# Fitting a nanobody to a helical surface of a DUF3606 protein

A surface that mixes bulky hydrophobic side chains with charged and polar ones sets a binder two tasks: cover the oily groups closely, and leave no buried polar group without a partner. The DUF3606 domain-containing protein from Fluviicola presents such a surface, formed by helices and a short strand. The binder here is a 126-residue nanobody. All structures are models, and every effect on binding is a prediction drawn from them.

Target sequence, possibly one domain of the protein: MIHDQINKPRVDIHSKTNISYWSSELKCSEEELLYCISKVGSSVIAIESYLHMNKSLLQVWSTRNIAI

Starting nanobody: EVQLLESGGGLVQAGDSLRLSCAASGRDLDDLILGWFRQAPGKEREFVAAISWFLGRAYYADSVKGRFTISRDNAKNTVYLQMNSLKPEDTAIYYCAAADILRASPFARPSGVDYWGQGTQVTVSS

Predicted structure:
Amino acid sequence: MIHDQINKPRVDIHSKTNISYWSSELKCSEEELLYCISKVGSSVIAIESYLHMNKSLLQVWSTRNIAI
Amino acid sequence: EVQLLESGGGLVQAGDSLRLSCAASGRDLDDLILGWFRQAPGKEREFVAAISWFLGRAYYADSVKGRFTISRDNAKNTVYLQMNSLKPEDTAIYYCAAADILRASPFARPSGVDYWGQGTQVTVSS
């Protein structure tokens, strides 16, 4: 358990340093990060969830033959 | 609700190229993955390629890597599949597909797809 986490992290869109830090941590471009924020807000957890759902759905598509 | 309209299918010879189009309408596409599946006679529908609309990241089945390219045109709400070096085994009905990454429904379905197009036939003669 990470007991030293005080707050849910948020990206500060007015800080170039903060944008650069979180784009690196989330492994996306700064443009992609700002776009995610426009869709789901600045919460890092929400942004991670959005990126993860995108990847997860593509994995479902790519690993299956589909009986219709 | 999303409507998907495919075009660009046809009869070509092995080695030829075709470009398929899928025009999407009915809502904002930003939260969608769009792509292509194909179904050869007597076979199950199989994944070909997909693109994440807002990220623009492309994914391909191994059988088409290096030959097919998926792309999007934001202004036209259209996804393209450029198919090069076509082989007779690429013969199939090609279906445009979409799924909403913010919904649970694609993960509850075997297909992982929310919306299907009507399909366009691609036939590659030897």
């Amino acid at each position: 358990m990470i007991h030293d986490q005080i707050n849910k992290p948020r990206v500060d869109i007015h800080s170039k340093t903060n944008i650069s830090y979180w784009s690196s941590e989330l492994k996306c471009s700064e443009e992609e990060l700002l776009y995610c924020i426009s869709k789901v807000g600045s919460s890092v957890i929400a942004i991670e969830s959005y990126l993860h759902m995108n990847k997860s759905l593509l994995q479902v598509w790519s690993t299956r033959n589909i009986a219709i | 609700e999303v409507q998907l309209l495919e075009s660009g299918g046809g009869l070509v010879q092995a080695g030829d190229s075709l470009r398929l189009s899928c025009a999407a309408s009915g809502r904002d596409l930003d939260d969608l993955i769009l792509g292509w599946f194909r179904q050869a006679p007597g076979k199950e529908r199989e994944f070909v390629a997909a693109i994440s609309w807002f990220l623009g990241r492309a994914y391909y089945a191994d059988s088409v890597k290096g030959r097919f390219t998926i792309s999007r045109d934001n202004a036209k709400n259209t996804v393209y599949l450029q198919m090069n070096s076509l082989k007779p085994e690429d013969t199939a009905i090609y279906y445009c597909a979409a799924a909403d990454i913010l919904r649970a429904s694609p993960f509850a379905r075997p297909s992982g797809v929310d919306y299907w197009g009507q399909g366009t036939q691609v036939t590659v003669s030897s």

Residues are numbered sequentially along each chain, without an antibody numbering scheme. At the start, the nanobody's framework and its CDR loops surround the target's Trp61. CDR3 lies against target Tyr50 and Leu57, CDR1 and CDR2 reach target Lys39 and Glu32, and the framework pairs with the target strand at Ile66. Each variant mutates the nanobody and is compared with the parent sequence, meaning the best design so far.

## CDR3 at the target's strand and helix

The first variant combines Leu34Ile, Pro110Arg and Ser111Asn. Leu34 grazes the target's Trp61, Pro110 makes a backbone hydrogen bond to target Arg64, and Ser111 rests on target Ile66. The set is predicted to be tolerated, scoring about level with the parent sequence, which stays in place. However, the variant has no reliable pose, so it says little about what these positions accept.

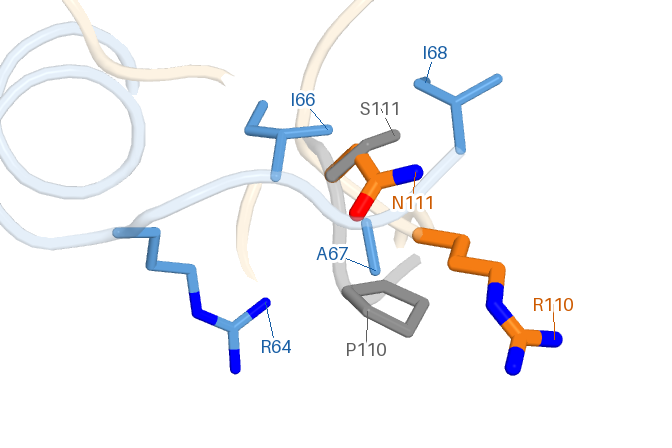
Ser111Asn and Pro110Arg near target Arg64, Ile66, Ala67 and Ile68, with old side chains in gray, new ones in orange and target residues in blue. Each close-up shows one of several predicted models, with close polar atoms joined by dashes; the text counts only contacts that most of the models share.

Ile101Phe changes a CDR3 residue that lies against the target's Tyr50 and Asn54. The modelled interaction gets much stronger, and this variant becomes the parent sequence. Phe101 keeps both contacts and adds target Met53 and Leu57. Elsewhere, binder Gln39 gains target Ile68, while binder Ala99 loses Leu57. The broad, flat ring probably covers a patch spanning two helical turns that isoleucine only partly reaches.

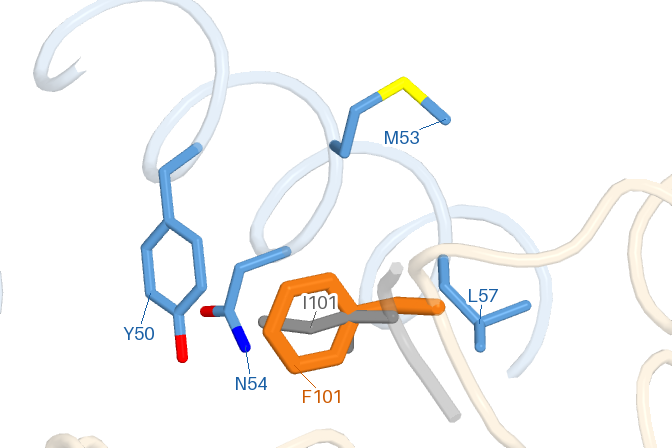
Ile101Phe beside target Tyr50, Met53, Asn54 and Leu57.

## Nonpolar contacts of CDR2 and CDR3

Phe54Leu, Phe101Arg and Pro106Asn come next, together. In the parent sequence, Phe54 touches target Tyr35 and Lys39, Phe101 covers its four-residue patch, and Pro106 meets target Leu57. The result is a large predicted loss, and no dependable pose emerges. Putting a charge on a mostly nonpolar patch may be costly, but the three effects cannot be separated.

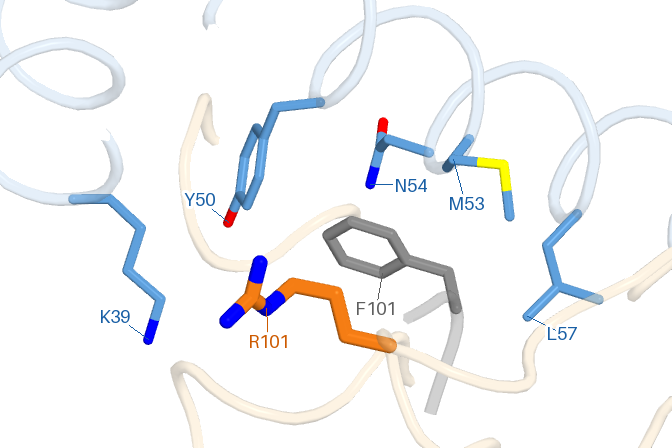
Phe101Arg near target Lys39, Tyr50, Met53, Asn54 and Leu57, with the variant laid onto the parent's pose.

Another variant replaces the same two rings through Phe54Ser and Phe101Gln, and adds Ala97Gly at a residue touching the target's Trp61. It scores far below the parent sequence. Its placement is uncertain, though all three mutations remove nonpolar surface from existing contacts, a plausible shared cause.

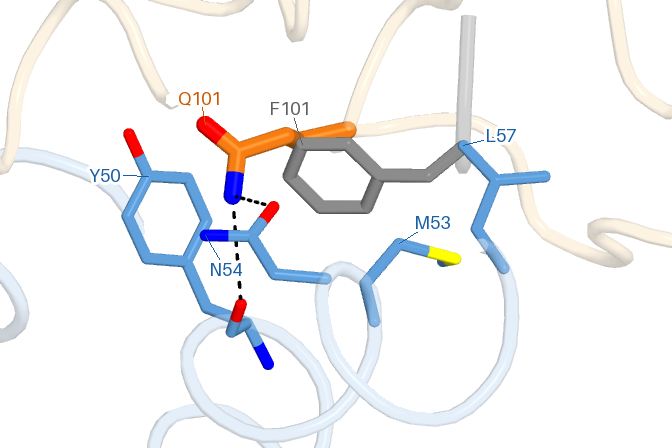
Phe101Gln with target Tyr50, Met53, Asn54 and Leu57.

Leu55Arg, Ala99Gly and Phe107Trp alter three packing residues. Leu55 sits against target Tyr50, Leu51 and Asn54, Ala99 against Trp61, and Phe107 against Met53, Ser56 and Leu57. The modelled interface deteriorates sharply, leaving no trustworthy pose. An added charge, a lost methyl group or a larger ring could each be responsible.

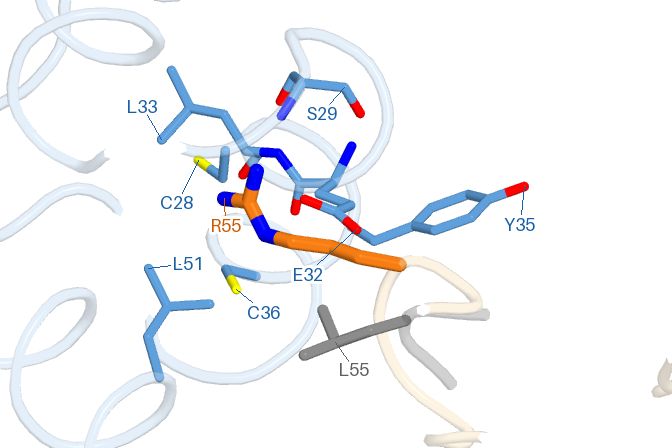
Leu55Arg, laid onto the parent's pose, near target Cys28, Ser29, Glu32, Leu33, Tyr35, Cys36 and Leu51.

## Along CDR3 and across to CDR1

Ser111Asp acts alone on the serine that rests against target Ile66. It is predicted to be damaging. Aspartate still reaches Ile66, but two framework contacts disappear: binder Gln39 with target Ile68, and binder Glu44 with target Ile66. A carboxylate is costly to strip of water, which may make it a poor neighbour for this hydrophobic side chain.

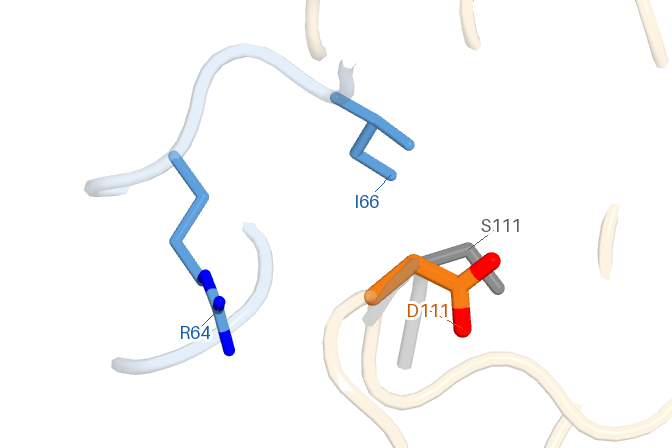
Ser111Asp beside target Arg64 and Ile66.

Asp31Arg, Leu34Arg and Phe101Asn change CDR1 and CDR3 at once. Asp31 forms a salt bridge with target Lys39, Leu34 lightly brushes Trp61, and Phe101 occupies its helical patch. The modelled interaction gets much weaker, and the complex cannot be placed with confidence. Charge reversal opposite a lysine, an arginine where leucine probably supports the nanobody's core, and loss of the ring are all possible causes.

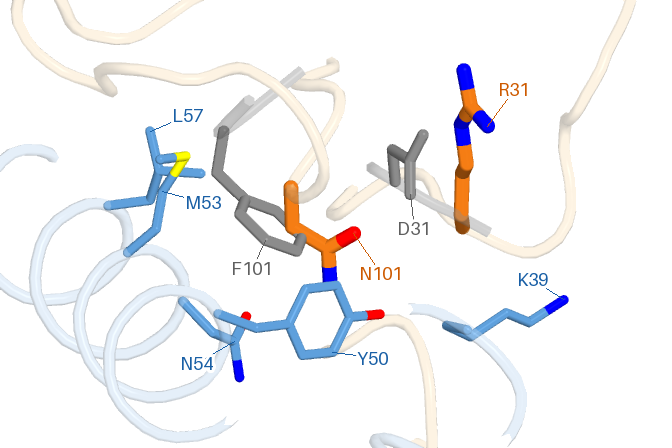
Phe101Asn and Asp31Arg with target Lys39, Tyr50, Met53, Asn54 and Leu57.

The next mutations are chemically milder: Asp30Asn, Leu55Val and Phe101Ile. Asp30 only skims target Lys39 and Tyr50, whereas Leu55 and Phe101 both pack around target Tyr50 and Asn54. A large predicted loss follows, without a reliable pose. Restoring Ile101 undoes the earlier gain and likely contributes, although the other two mutations may matter too.

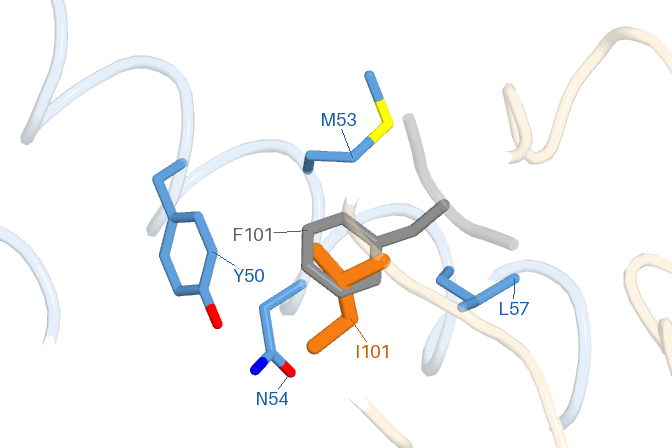
Phe101Ile against target Tyr50, Met53, Asn54 and Leu57.

Ala108Gly removes a methyl group from a CDR3 residue with no lasting target contact. This variant scores below the parent sequence. Glycine makes no steady contact either, but binder Pro106 loses target Leu57 and Phe107 loses Met53, while target Ile68 exchanges binder Gln39 for Arg45. Extra backbone freedom may loosen the loop that positions the neighbouring side chains.

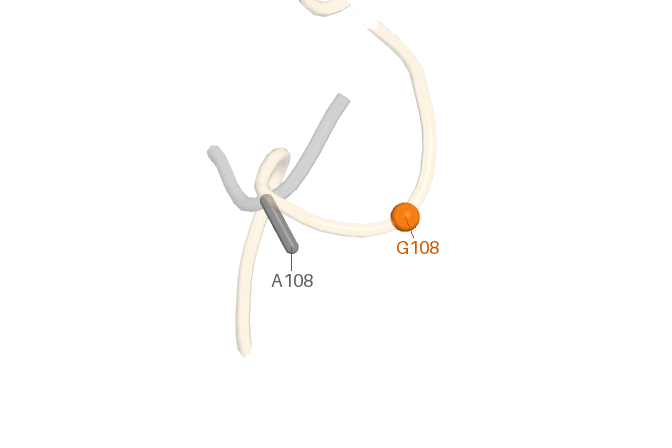
Ala108Gly, with the parent laid onto the new pose and no target residue close enough to draw.

Phe101Val is a single mutation of the ring that spans target Tyr50, Met53, Asn54 and Leu57. It is predicted to be severely damaging. No convincing pose remains to inspect, but valine is also nonpolar, so hydrophobicity alone appears insufficient. Its short, branched side chain probably cannot span the patch.

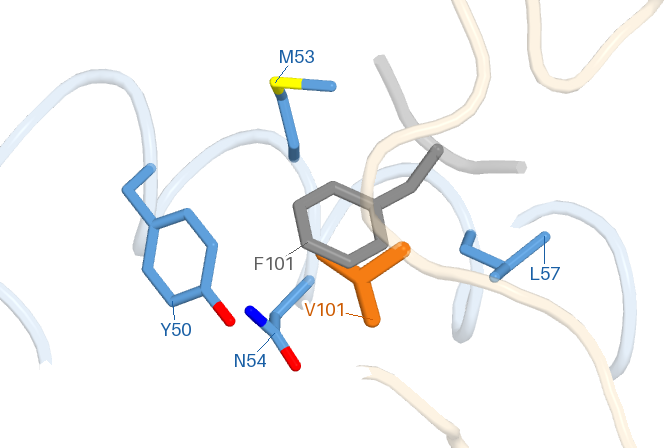
Phe101Val with target Tyr50, Met53, Asn54 and Leu57.

## The CDR2 tip and the CDR3 base

Arg57Asn replaces a CDR2 residue that forms a salt bridge with target Glu32 and a hydrogen bond to the backbone of target Lys27. The predicted binding is essentially unchanged, and the parent sequence is kept. Asn57 only just reaches Glu32. The arginine's bonds may be worth little overall, as is common where water competes for charged groups.

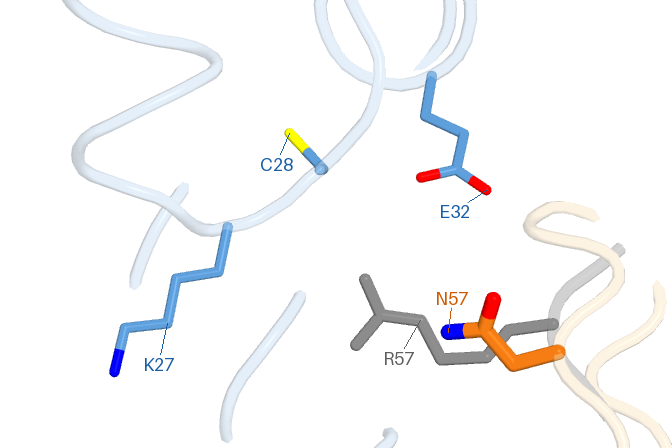
Arg57Asn near target Lys27, Cys28 and Glu32.

Ala98Ser, Phe101Ala and Ser111Thr affect, respectively, a marginal contact with target Trp61, the patch around target Tyr50, and the contact with target Ile66. The modelled interface deteriorates greatly, and the pose is unresolved. Removing the ring would fit the valine result, but this combination does not isolate it.

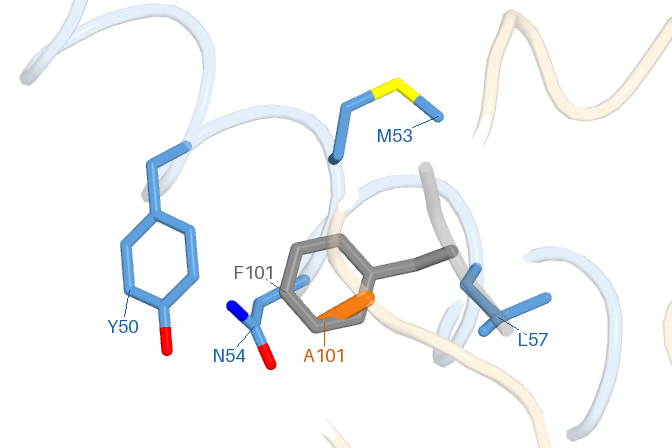
Phe101Ala beside target Tyr50, Met53, Asn54 and Leu57.

Phe54Arg, Gly56Ser and Arg57Asn reshape the CDR2 tip together. Beforehand, Phe54 lies on target Tyr35 and Lys39, Gly56 has no steady partner, and Arg57 bonds to target Lys27 and Glu32. The combination brings a large predicted gain and becomes the parent sequence, retaining Phe101.

Arg54 now packs against target Tyr35, and Ser56 hydrogen-bonds to target Glu32 through both backbone and side chain. Asn57 bonds to target Asn54 and touches Leu58, while framework Phe47 gains a backbone bond with target Arg64. Since Arg57Asn alone was neutral, the benefit seems to need at least one of its companions. Serine may take over Glu32 while asparagine finds new partners, but no single mutation can be credited.

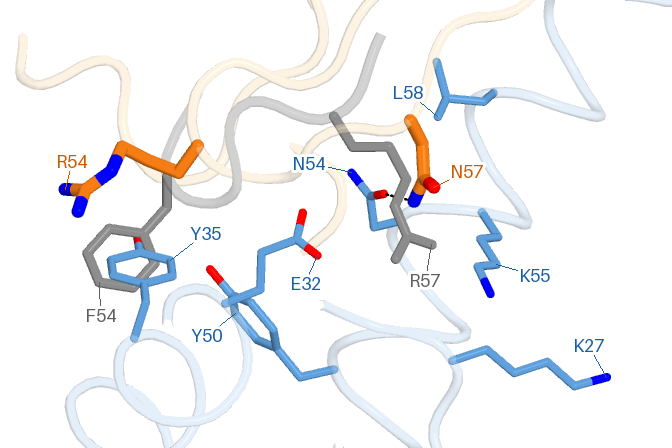
Arg57Asn and Phe54Arg among target Lys27, Glu32, Tyr35, Tyr50, Asn54, Lys55 and Leu58.

## CDR3 from target Trp61 to Tyr50

On this new parent, Val113Tyr enlarges a residue that packs against the target's Trp61. The modelled interaction gets far weaker. With no reliable pose the reason is tentative, but many binder residues already surround that tryptophan and may leave no room for another ring.

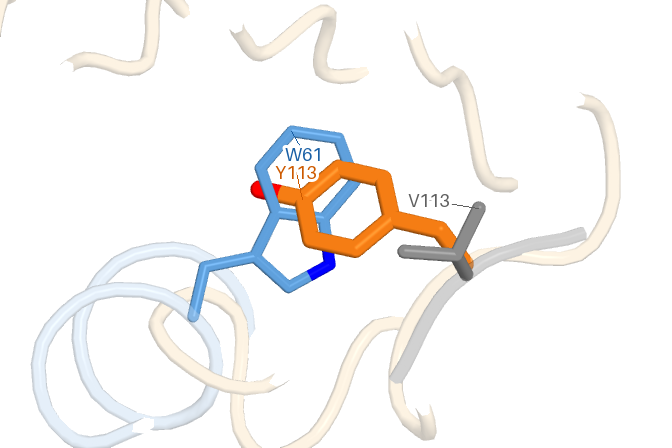
Val113Tyr beside target Trp61, with the variant laid onto the parent's pose.

Asp100Tyr changes a residue in only slight contact with target Leu57. The variant scores far below the parent sequence. Tyrosine is just as peripheral, yet binder Glu44 loses target Ile66, Phe47 loses its backbone bond to target Arg64, and Phe107 loses target Ser56. The local contact does not explain this; aspartate may help hold CDR3 in shape.

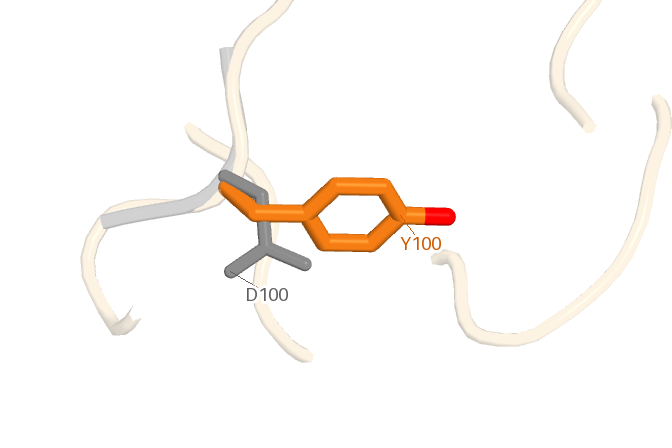
Asp100Tyr, with no target residue near enough to be drawn.

Phe101His puts a different aromatic ring at the position touching target Tyr50, Met53, Asn54 and Leu57. A large loss is predicted. Histidine keeps all four neighbours, and binder Arg45 gains packing on target Ile66, but binder Leu55, Pro106 and Phe107 lose target Tyr50, Leu57 and Ser56, respectively. A smaller, more polar ring can apparently touch the same residues while burying them less favorably.

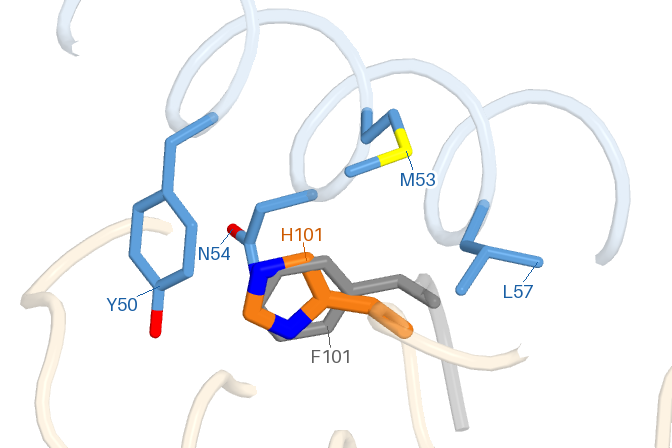
Phe101His against target Tyr50, Met53, Asn54 and Leu57.

Phe101Met offers those four target residues a flexible, nonpolar chain. The modelled interface deteriorates markedly. Methionine retains only Tyr50 and Asn54, and the Phe47 backbone bond to target Arg64 and the Phe107 contact with target Ser56 vanish. Binder Asp30 and Asp31 gain hydrogen bonds to target Tyr35, which evidently do not compensate. The narrower side chain probably covers too little of the patch.

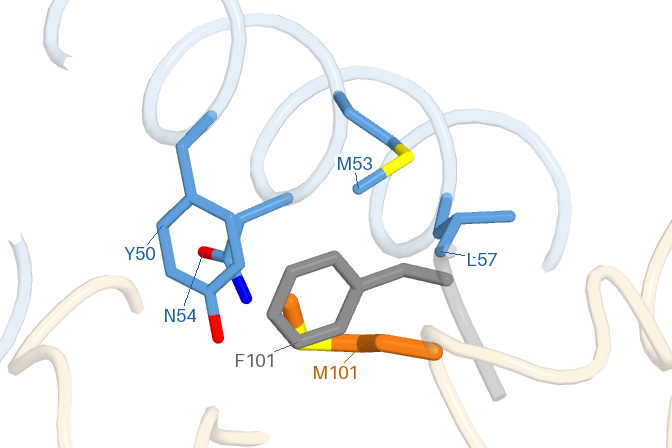
Phe101Met with target Tyr50, Met53, Asn54 and Leu57.

Phe101Leu sets a branched hydrophobic side chain in place of the ring on the same patch. It is predicted to be strongly damaging. Leucine holds only target Asn54 and Leu57. The same CDR1 bonds to target Tyr35 appear, while binder Phe47 and Asn57 lose their hydrogen bonds to target Arg64 and Asn54. Taken together, the mutations at position 101 suggest a need for both breadth and nonpolar character.

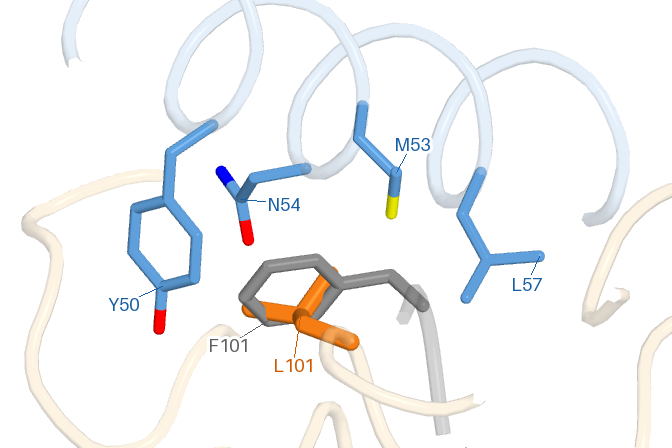
Phe101Leu beside target Tyr50, Met53, Asn54 and Leu57.

## The whole interface

The best design carries Ile101Phe, Phe54Arg, Gly56Ser and Arg57Asn. It scores far above the starting nanobody in predicted binding, and its interface is modelled with confidence.

Best sequence: EVQLLESGGGLVQAGDSLRLSCAASGRDLDDLILGWFRQAPGKEREFVAAISWRLSNAYYADSVKGRFTISRDNAKNTVYLQMNSLKPEDTAIYYCAAADFLRASPFARPSGVDYWGQGTQVTVSS

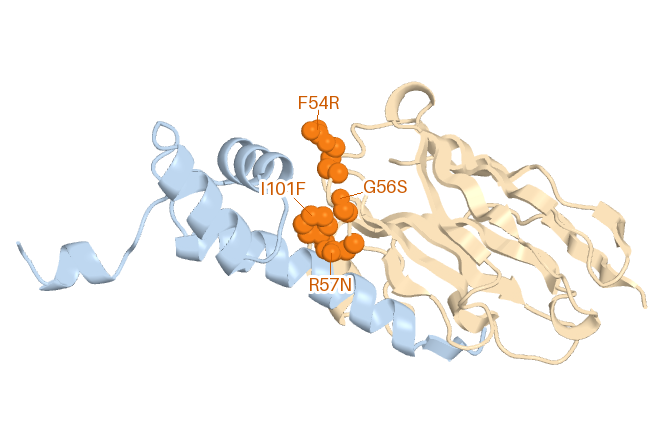
The whole final complex, with the target in pale blue, the binder in pale orange and side chains that differ from the start as orange spheres.

The predictions favor a broad, nonpolar ring at binder position 101, covering target Tyr50, Met53, Asn54 and Leu57. Phenylalanine outperforms every alternative tried, although tyrosine and tryptophan are untested there. Binder Leu55, Leu102, Pro106 and Phe107 extend the nonpolar cover around it.

In the preferred model, target Trp61 is enclosed by binder Ile33, Phe37 and Phe47 and by the compact side chains of Ala50, Ala97, Ala99 and Val113. The target strand pairs with the backbone of binder Arg45 and Phe47, with a small, uncharged Ser111 beside target Ile66. At CDR2, the predictions favor Arg54, Ser56 and Asn57 as a set, meeting target Tyr35, Glu32 and Asn54, while binder Asp31 pairs with target Lys39.

The models argue against smaller or more polar residues at binder position 101, a bulky ring at 113 and a negative charge at 111. They also favor keeping Asp100 and Ala108, which hardly meet the target but may support the loop that does.